How does a nanobody grip a patch where greasy side chains lie among charged ones and exposed backbone? It must cover the nonpolar surface while leaving polar groups with partners. Here the patch belongs to a SET domain-containing protein-lysine N-methyltransferase from Hyphomicrobiales. All structures and outcomes below are computed predictions, untested by experiment.

Target: MFLIRTRLGPSPIHGVGVFALEAVPAGTVVWRYDAAFDRIVTPTERDGAPRAFRAHLDAYAYPSADLGGATLLCCDHAKFLNHSDHPNTAERPFMSVAARPIAVGEEITCDYGTFCVGWTGLAG

Starting nanobody: QVQLVESGGGLVQPGGSLRLSCAASRSVSDFYYYGWYRQAPGKERESVASHVEGGLAVYADSVKGRFTISRDNAKNTVYLQMNSLKPEDTAVYYCTTYGYDDVDLSWGQGTQVTVSS

The predicted pose of the binder on its target:
């Protein structure tokens, strides 16, 4: 889940994006997996879900090499993070940190190529 | 930061087994994330096995069914049990971790595993 205040809004990158509501110094942990709120979804659980929710999982759950075929459904705005080739975050296993200062109102972005298996576009 | 010291590497024949140990300077019960990475000569470091608190153990496809990650809180140690070893498993193996209050990974210095006849 996000450890900083965020909002959703129109993104110049794609559709909806996630924007910082506070100034974030470089090296700040901005997101961390929390087992009480974030959901690791197995292929069996995905296939057993209602049709509308499978579409939601396919759009927004993150496939990751660290998850062995499962996906991560973030509990909050993190499911709407957009990809950038020049992101303002750096990814670590189950954690994202600010790679540089993030200004108030700046879109928070990540490099899907560093963690997503089979990345094909926007992540949710 | 936690200090990590890997041990248990060595030379082993194909089909053999090794158990890697990672001794920690801080209680391993405080680890939110712990994992094993490996680096073969001329290759990028790659994730082999990992565990996040409240989650499942996760393995690279190349090691699934052969390797098992674990921890022993009483011995303050993280393990990698490596079975059915293959020549392509030859690498330096690194232990890595972070706790709830950490902002970056801590790394051990590595232990060499060589799988050869």
């Amino acid at each position: 889940m996000f450890l900083i205040r965020t909002r959703l809004g129109p993104s110049p990158i794609h559709g909806v994006g996630v924007f910082a509501l506070e100034a974030v110094p470089a090296g700040t942990v901005v997101w961390r997996y929390d087992a009480a709120f974030d959901r690791i979804v197995t292929p069996t659980e995905r296939d057993g879900a209602p049709r509308a929710f499978r579409a939601h999982l396919d759009a927004y759950a993150y496939p990751s090499a660290d998850l062995g075929g499962a996906t991560l459904l973030c509990c909050d705005h993190a499911k709407f993070l957009n990809h950038s080739d020049h992101p303002n975050t750096a990814e670590r296993p189950f954690m994202s940190v600010a790679a540089r200062p993030i200004a108030v109102g700046e879109e928070i972005t990540c490099d899907y190529g560093t963690f997503c298996v089979g990345w094909t576009g926007l992540a949710g | 930061q936690v200090q990590l010291v890997e041990s248990g590497g060595g030379l082993v024949q194909p089909g053999g087994s090794l158990r890697l140990s990672c001794a920690a300077s801080r209680s391993v019960s405080d680890f939110y994330y712990y994992g094993w990475y490996r680096q073969a000569p001329g290759k990028e470091r790659e994730s082999v096995a990992s565990h996040v608190e409240g989650g499942l153990a996760v393995y690279a496809d190349s090691v699934k069914g052969r390797f098992t990650i674990s921890r022993d809180n009483a011995k303050n140690t993280v393990y990698l049990q490596m079975n059915s070893l293959k020549p392509e498993d030859t690498a330096v193996y690194y232990c890595t971790t972070y706790g709830y209050d950490d902002v970056d990974l801590s790394w051990g210095q590595g232990t060499q595993v060589t799988v050869s006849s």

Numbering runs sequentially along each chain, not by an antibody scheme. Residues belong to the nanobody unless marked as the target's.

## Trial 1: Positions 98 and 105

Problem: In CDR3, Y98 hydrogen-bonds to the backbone of target P93 and lies against target P93 and M95; L105 also touches that proline. With Y98→N and L105→F, is predicted binding stronger or weaker than at the start?

Solution: Weaker, with no reliable placement on the target. Asparagine probably cannot match tyrosine's reach, though either change could be responsible.

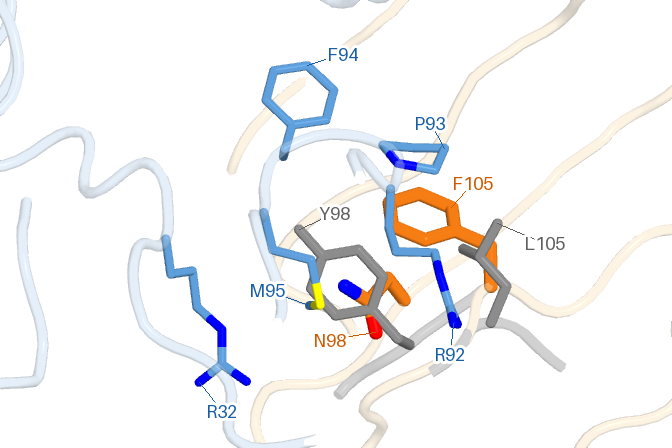
Y98→N and L105→F near target P93 and M95, with old side chains gray, new ones orange and target residues blue. Each close-up shows one of several predicted models, with close polar atoms joined by dashes; the description keeps to bonds found in a majority of the models.

## Trial 2: Positions 33 and 50

Problem: Y33 in CDR1 rests on target P93 and F94, while S50 in CDR2 grazes target D66. Do Y33→A and S50→G bring a predicted gain in affinity?

Solution: No, they reduce it, and the binding arrangement becomes uncertain. A methyl group plausibly leaves bare what the ring covered.

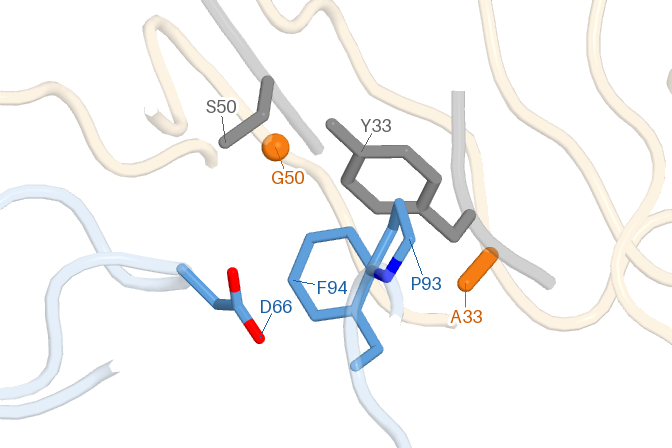
Y33→A and S50→G with target D66, P93 and F94.

## Trial 3: Positions 32 and 105

Problem: Y32 in CDR1 leans on target R32 and hydrogen-bonds to the backbone of target Y33; L105 meets target P93. Is the target predicted to be held less tightly after Y32→E and L105→V?

Solution: Yes, less tightly, and no dependable pose emerges. Glutamate might seem a natural partner for arginine, but no contacts are available to explain the loss.

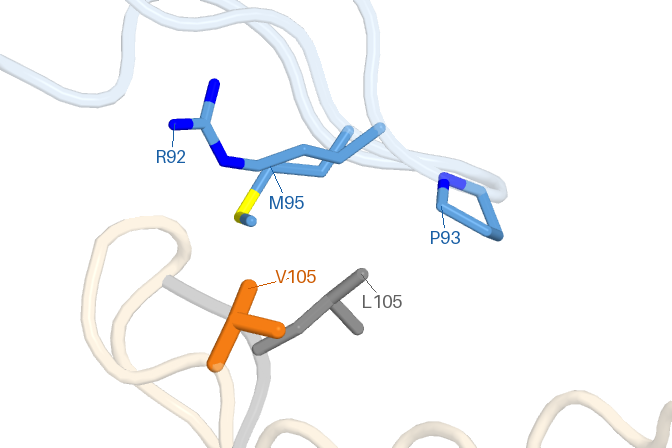
L105→V, overlaid on the earlier pose, near target R92, P93 and M95.

## Trial 4: Positions 32 and 105

Problem: Y32→D and L105→N alter the same contacts with target R32, Y33 and P93. Is this modelled as a stronger binder than the running best, or a weaker one?

Solution: A weaker one, again without a settled pose. Both replacements are short and polar, probably sacrificing nonpolar contact.

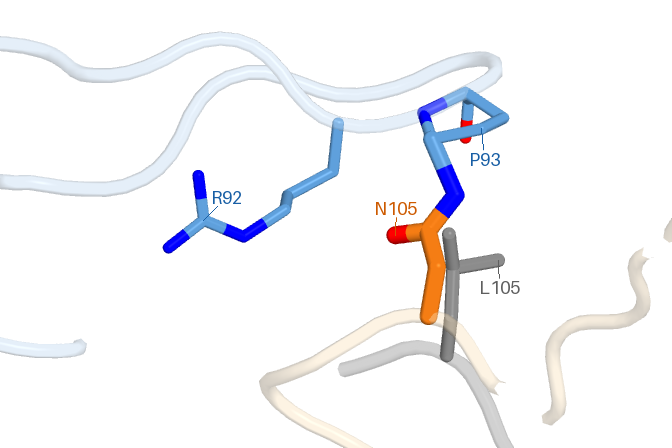
L105→N beside target R92 and P93.

## Trial 5: Positions 33 and 50

Problem: Y33→S replaces the ring against target P93 and F94, and S50→V the serine skimming target D66. Does predicted affinity improve?

Solution: No, it falls, and the complex is poorly defined. Both small replacements for Y33 fare worse, suggesting that the ring matters, although position 50 changes each time.

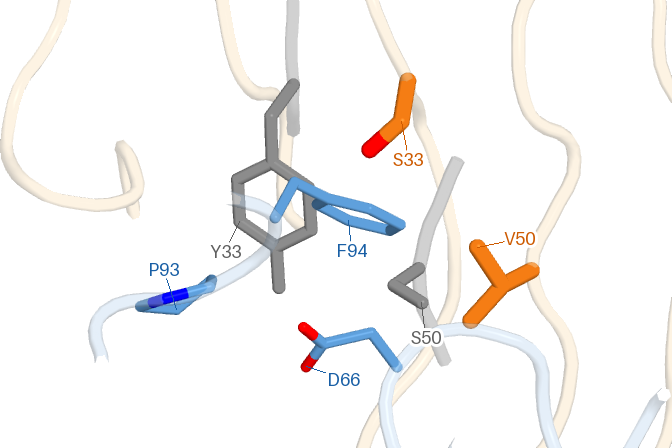
Y33→S and S50→V with target D66, P93 and F94.

## Trial 6: Positions 58 and 103

Problem: V58 in CDR2 touches target D66 and L67, and V103 in CDR3 touches target V29. Do V58→F and V103→T loosen the predicted grip?

Solution: No, it becomes much tighter, and both changes carry forward. F58 keeps valine's contacts and also reaches target I40 and F94, plausibly filling a hydrophobic space. T103 trades target V29 for a backbone hydrogen bond to target R92, while Y37 and S50 gain hydrogen bonds to target D66. Neither change can claim the credit alone.

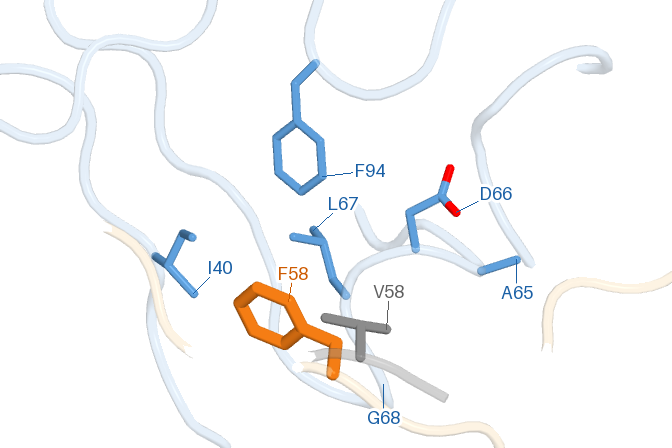
V58→F among target I40, D66, L67 and F94.

## Trial 7: Positions 59 and 105

Problem: Y59 in CDR2 only brushes target G68, and L105 sits against target P93. Do Y59→N and L105→V make a stronger or weaker predicted binder?

Solution: A much weaker one. Both positions keep their contacts, but S47 and F58 lose theirs with target D66, and K64 loses its hydrogen bond to target G68. That edge of the interface may have shifted.

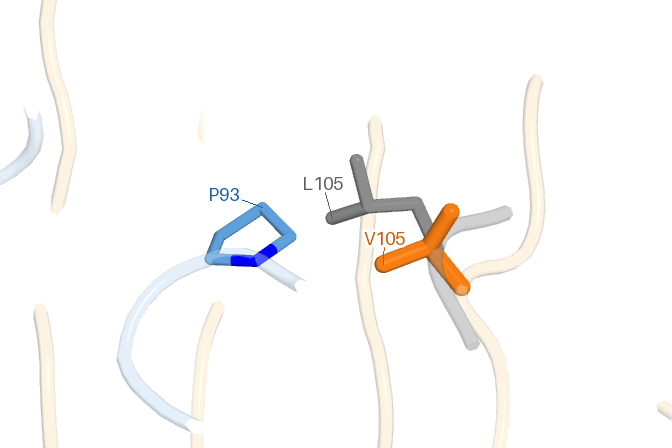
L105→V beside target P93.

## Trial 8: Positions 32 and 52

Problem: Y32 engages target R32 and the backbone of target Y33; V52 in CDR2 contacts target Y33 and F94. Do Y32→Q and V52→I raise computed affinity?

Solution: Yes, and this becomes the running best. Q32 preserves tyrosine's contacts and adds a hydrogen bond to target R32, while I52 offers the same two rings a larger side chain. E53 now meets target Y33 and hydrogen-bonds to the backbone of target A35, though it nears the like-charged target D34. Together these gains apparently outweigh the loss of hydrogen bonds from Y37, S47 and S50 to target D66.

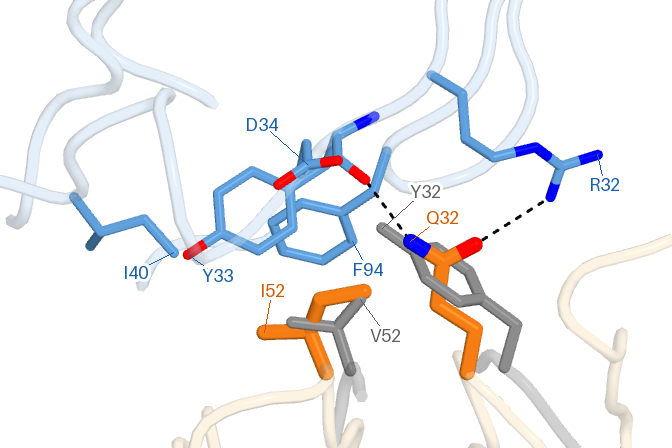
Y32→Q and V52→I near target R32, Y33 and F94.

## Trial 9: Positions 98 and 103

Problem: Y98 covers target P93 and M95, and in the running best T103 lies against target V29. Is binding expected to be less tight after Y98→D and T103→I?

Solution: Yes, far less, with no trustworthy pose. A short, charged aspartate probably suits the proline and methionine poorly, though isoleucine may contribute.

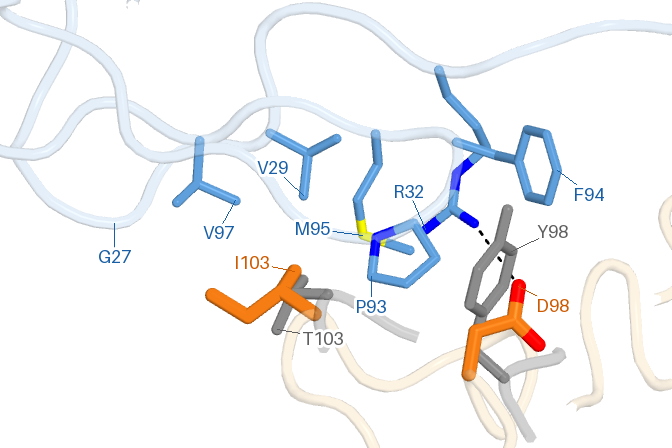
Y98→D and T103→I near target V29, P93 and M95.

## Trial 10: Positions 52 and 103

Problem: I52 nestles against target Y33 and F94, and T103 against target V29. Is the variant with I52→T and T103→V predicted to be stronger or weaker?

Solution: Much weaker, and its placement is unresolved. Valine served at 103 in the starting design, so suspicion leans toward threonine's hydroxyl beside two aromatic rings.

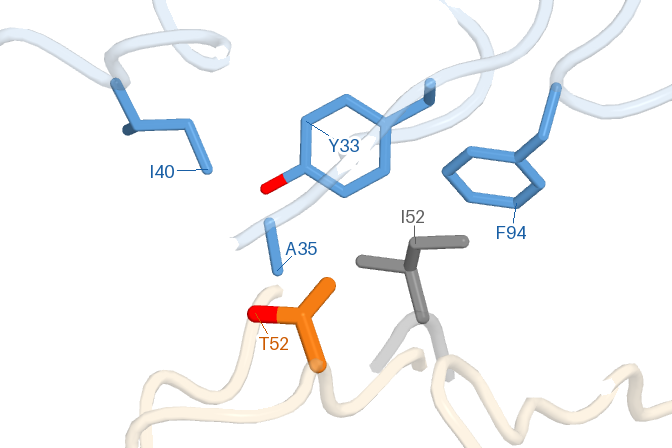
I52→T near target Y33 and F94.

## Trial 11: Positions 98 and 99

Problem: Next to Y98, which contacts target P93 and M95, the backbone of G99 in CDR3 hydrogen-bonds to target R32. Are Y98→V and G99→W a predicted gain?

Solution: No, affinity drops sharply, leaving no convincing arrangement. Valine cannot supply tyrosine's hydrogen bond, and tryptophan may crowd the backbone's approach to the arginine.

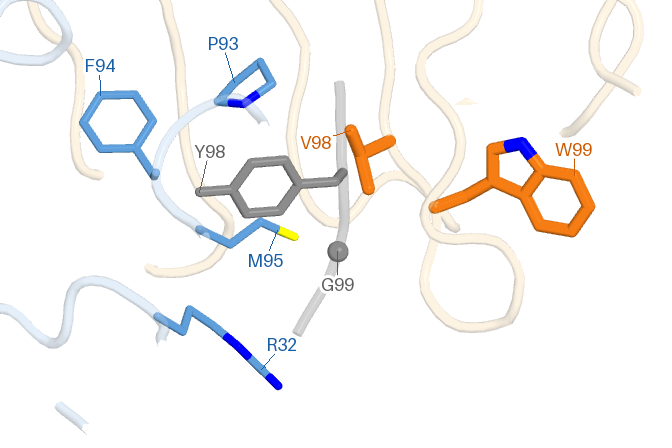
Y98→V and G99→W with target R32, P93 and M95.

## Trial 12: Positions 56 and 98

Problem: L56 in CDR2 touches target I40, and Y98 hydrogen-bonds to the backbone of target P93. Do L56→I and Y98→F slacken the modelled hold?

Solution: Yes, greatly, and the pose becomes doubtful. Phenylalanine keeps the ring, hinting that tyrosine's hydroxyl matters, but the altered branching at 56 could also cost.

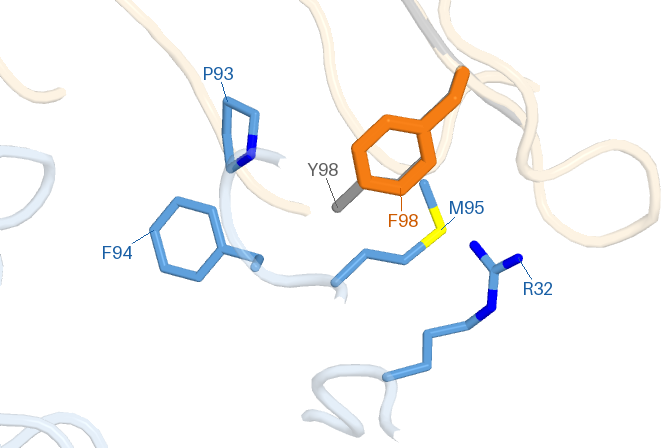
Y98→F, overlaid on the earlier pose, near target P93, F94 and M95.

## Trial 13: Positions 52 and 58

Problem: I52 contacts target Y33 and F94, while F58 spans target I40, D66, L67 and F94. Do I52→T and F58→W strengthen or weaken predicted binding?

Solution: They weaken it greatly, with no clear docking position. Tryptophan may be too bulky, but I52→T also appears in the loss of trial 10 and might suffice.

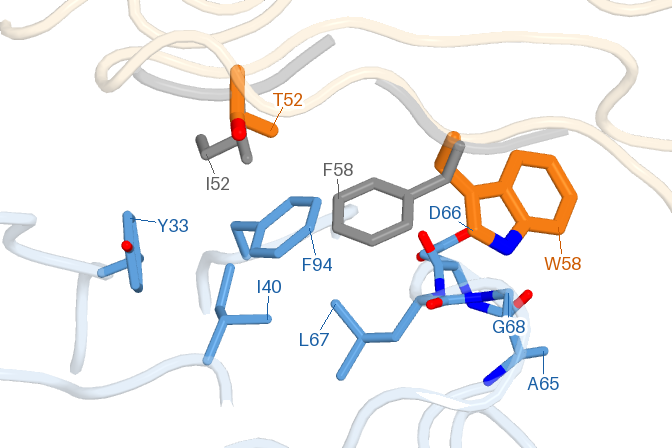
I52→T and F58→W, overlaid on the earlier pose, among target Y33, I40, L67 and F94.

## Trial 14: Positions 100 and 103

Problem: Y100 in CDR3 has only glancing contact with target R32, and T103 meets target V29. Do Y100→M and T103→I improve computed affinity?

Solution: No, it falls steeply. M100 makes a backbone hydrogen bond to target R32, I103 still touches target V29, and S50 regains its bond to target D66. However, Q32 and E53 lose contacts with target Y33, perhaps the more valuable ones.

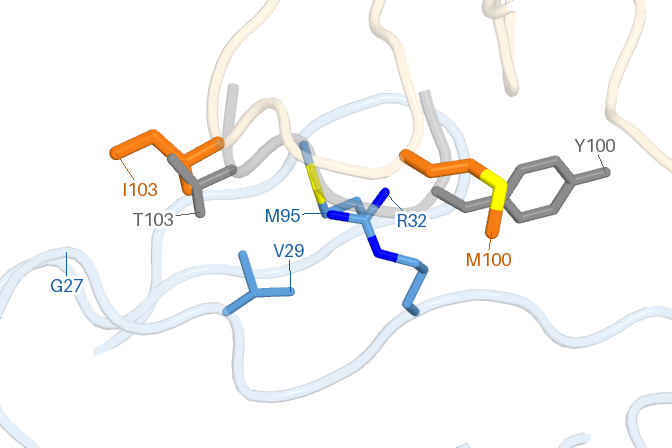
Y100→M and T103→I near target V29 and R32.

## Trial 15: Positions 55 and 56

Problem: In CDR2, G55 has no lasting contact with the target, and L56 rests on target I40. Is the target predicted to be bound less tightly after G55→D and L56→F?

Solution: No, more tightly, and both changes are kept. F56 still meets target I40, and D55 finds no steady partner. The ring may cover the isoleucine better, but the contacts alone do not explain the gain.

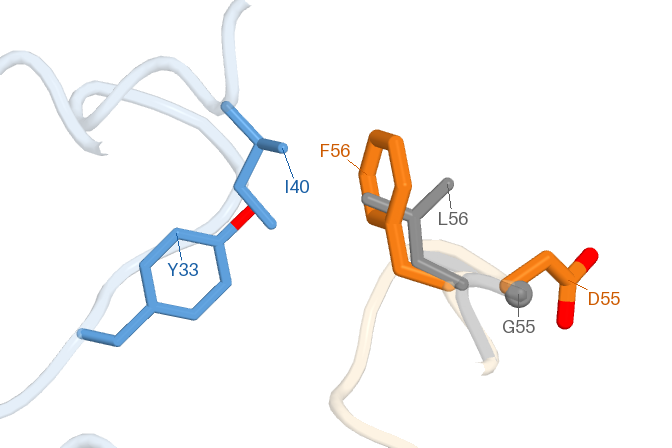
G55→D and L56→F near target Y33 and I40.

## What the target wants

The best design carries Y32→Q, V52→I, G55→D, L56→F, V58→F and V103→T. It is predicted to bind far better than the start, with moderate confidence in its interface.

Final nanobody: QVQLVESGGGLVQPGGSLRLSCAASRSVSDFQYYGWYRQAPGKERESVASHIEGDFAFYADSVKGRFTISRDNAKNTVYLQMNSLKPEDTAVYYCTTYGYDDTDLSWGQGTQVTVSS

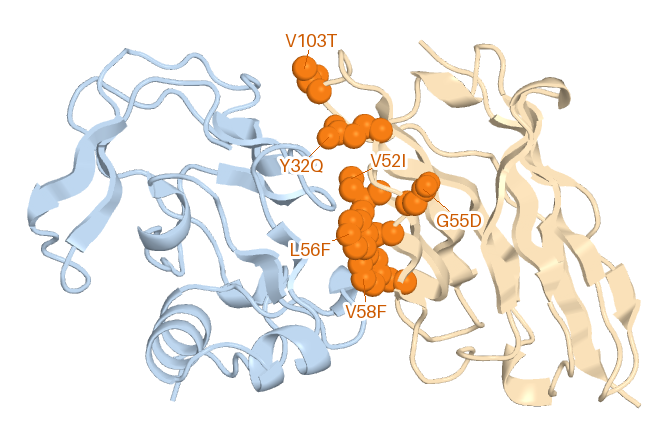
The final complex, with the target pale blue, the nanobody pale orange and changed side chains as orange spheres.

The predictions favor hydrophobic coverage of target Y33, I40, L67, P93 and F94, supplied by tyrosine at 33, isoleucine at 52, phenylalanines at 56 and 58, and leucine at 105. They favor tyrosine at 98, offering both a ring and a hydrogen bond. Around the target's arginines, the favored design is polar: Q32 and the backbones of G99 and D102 bond to target R32, and D104 forms a salt bridge with target R92. Threonine at 103 sits against target V29.

Because changes come in pairs, individual preferences remain inferences. The predictions argue against replacing Y98 or L105, shrinking Y33, or placing an acid at 32, threonine at 52, tryptophan at 99 or isoleucine at 103.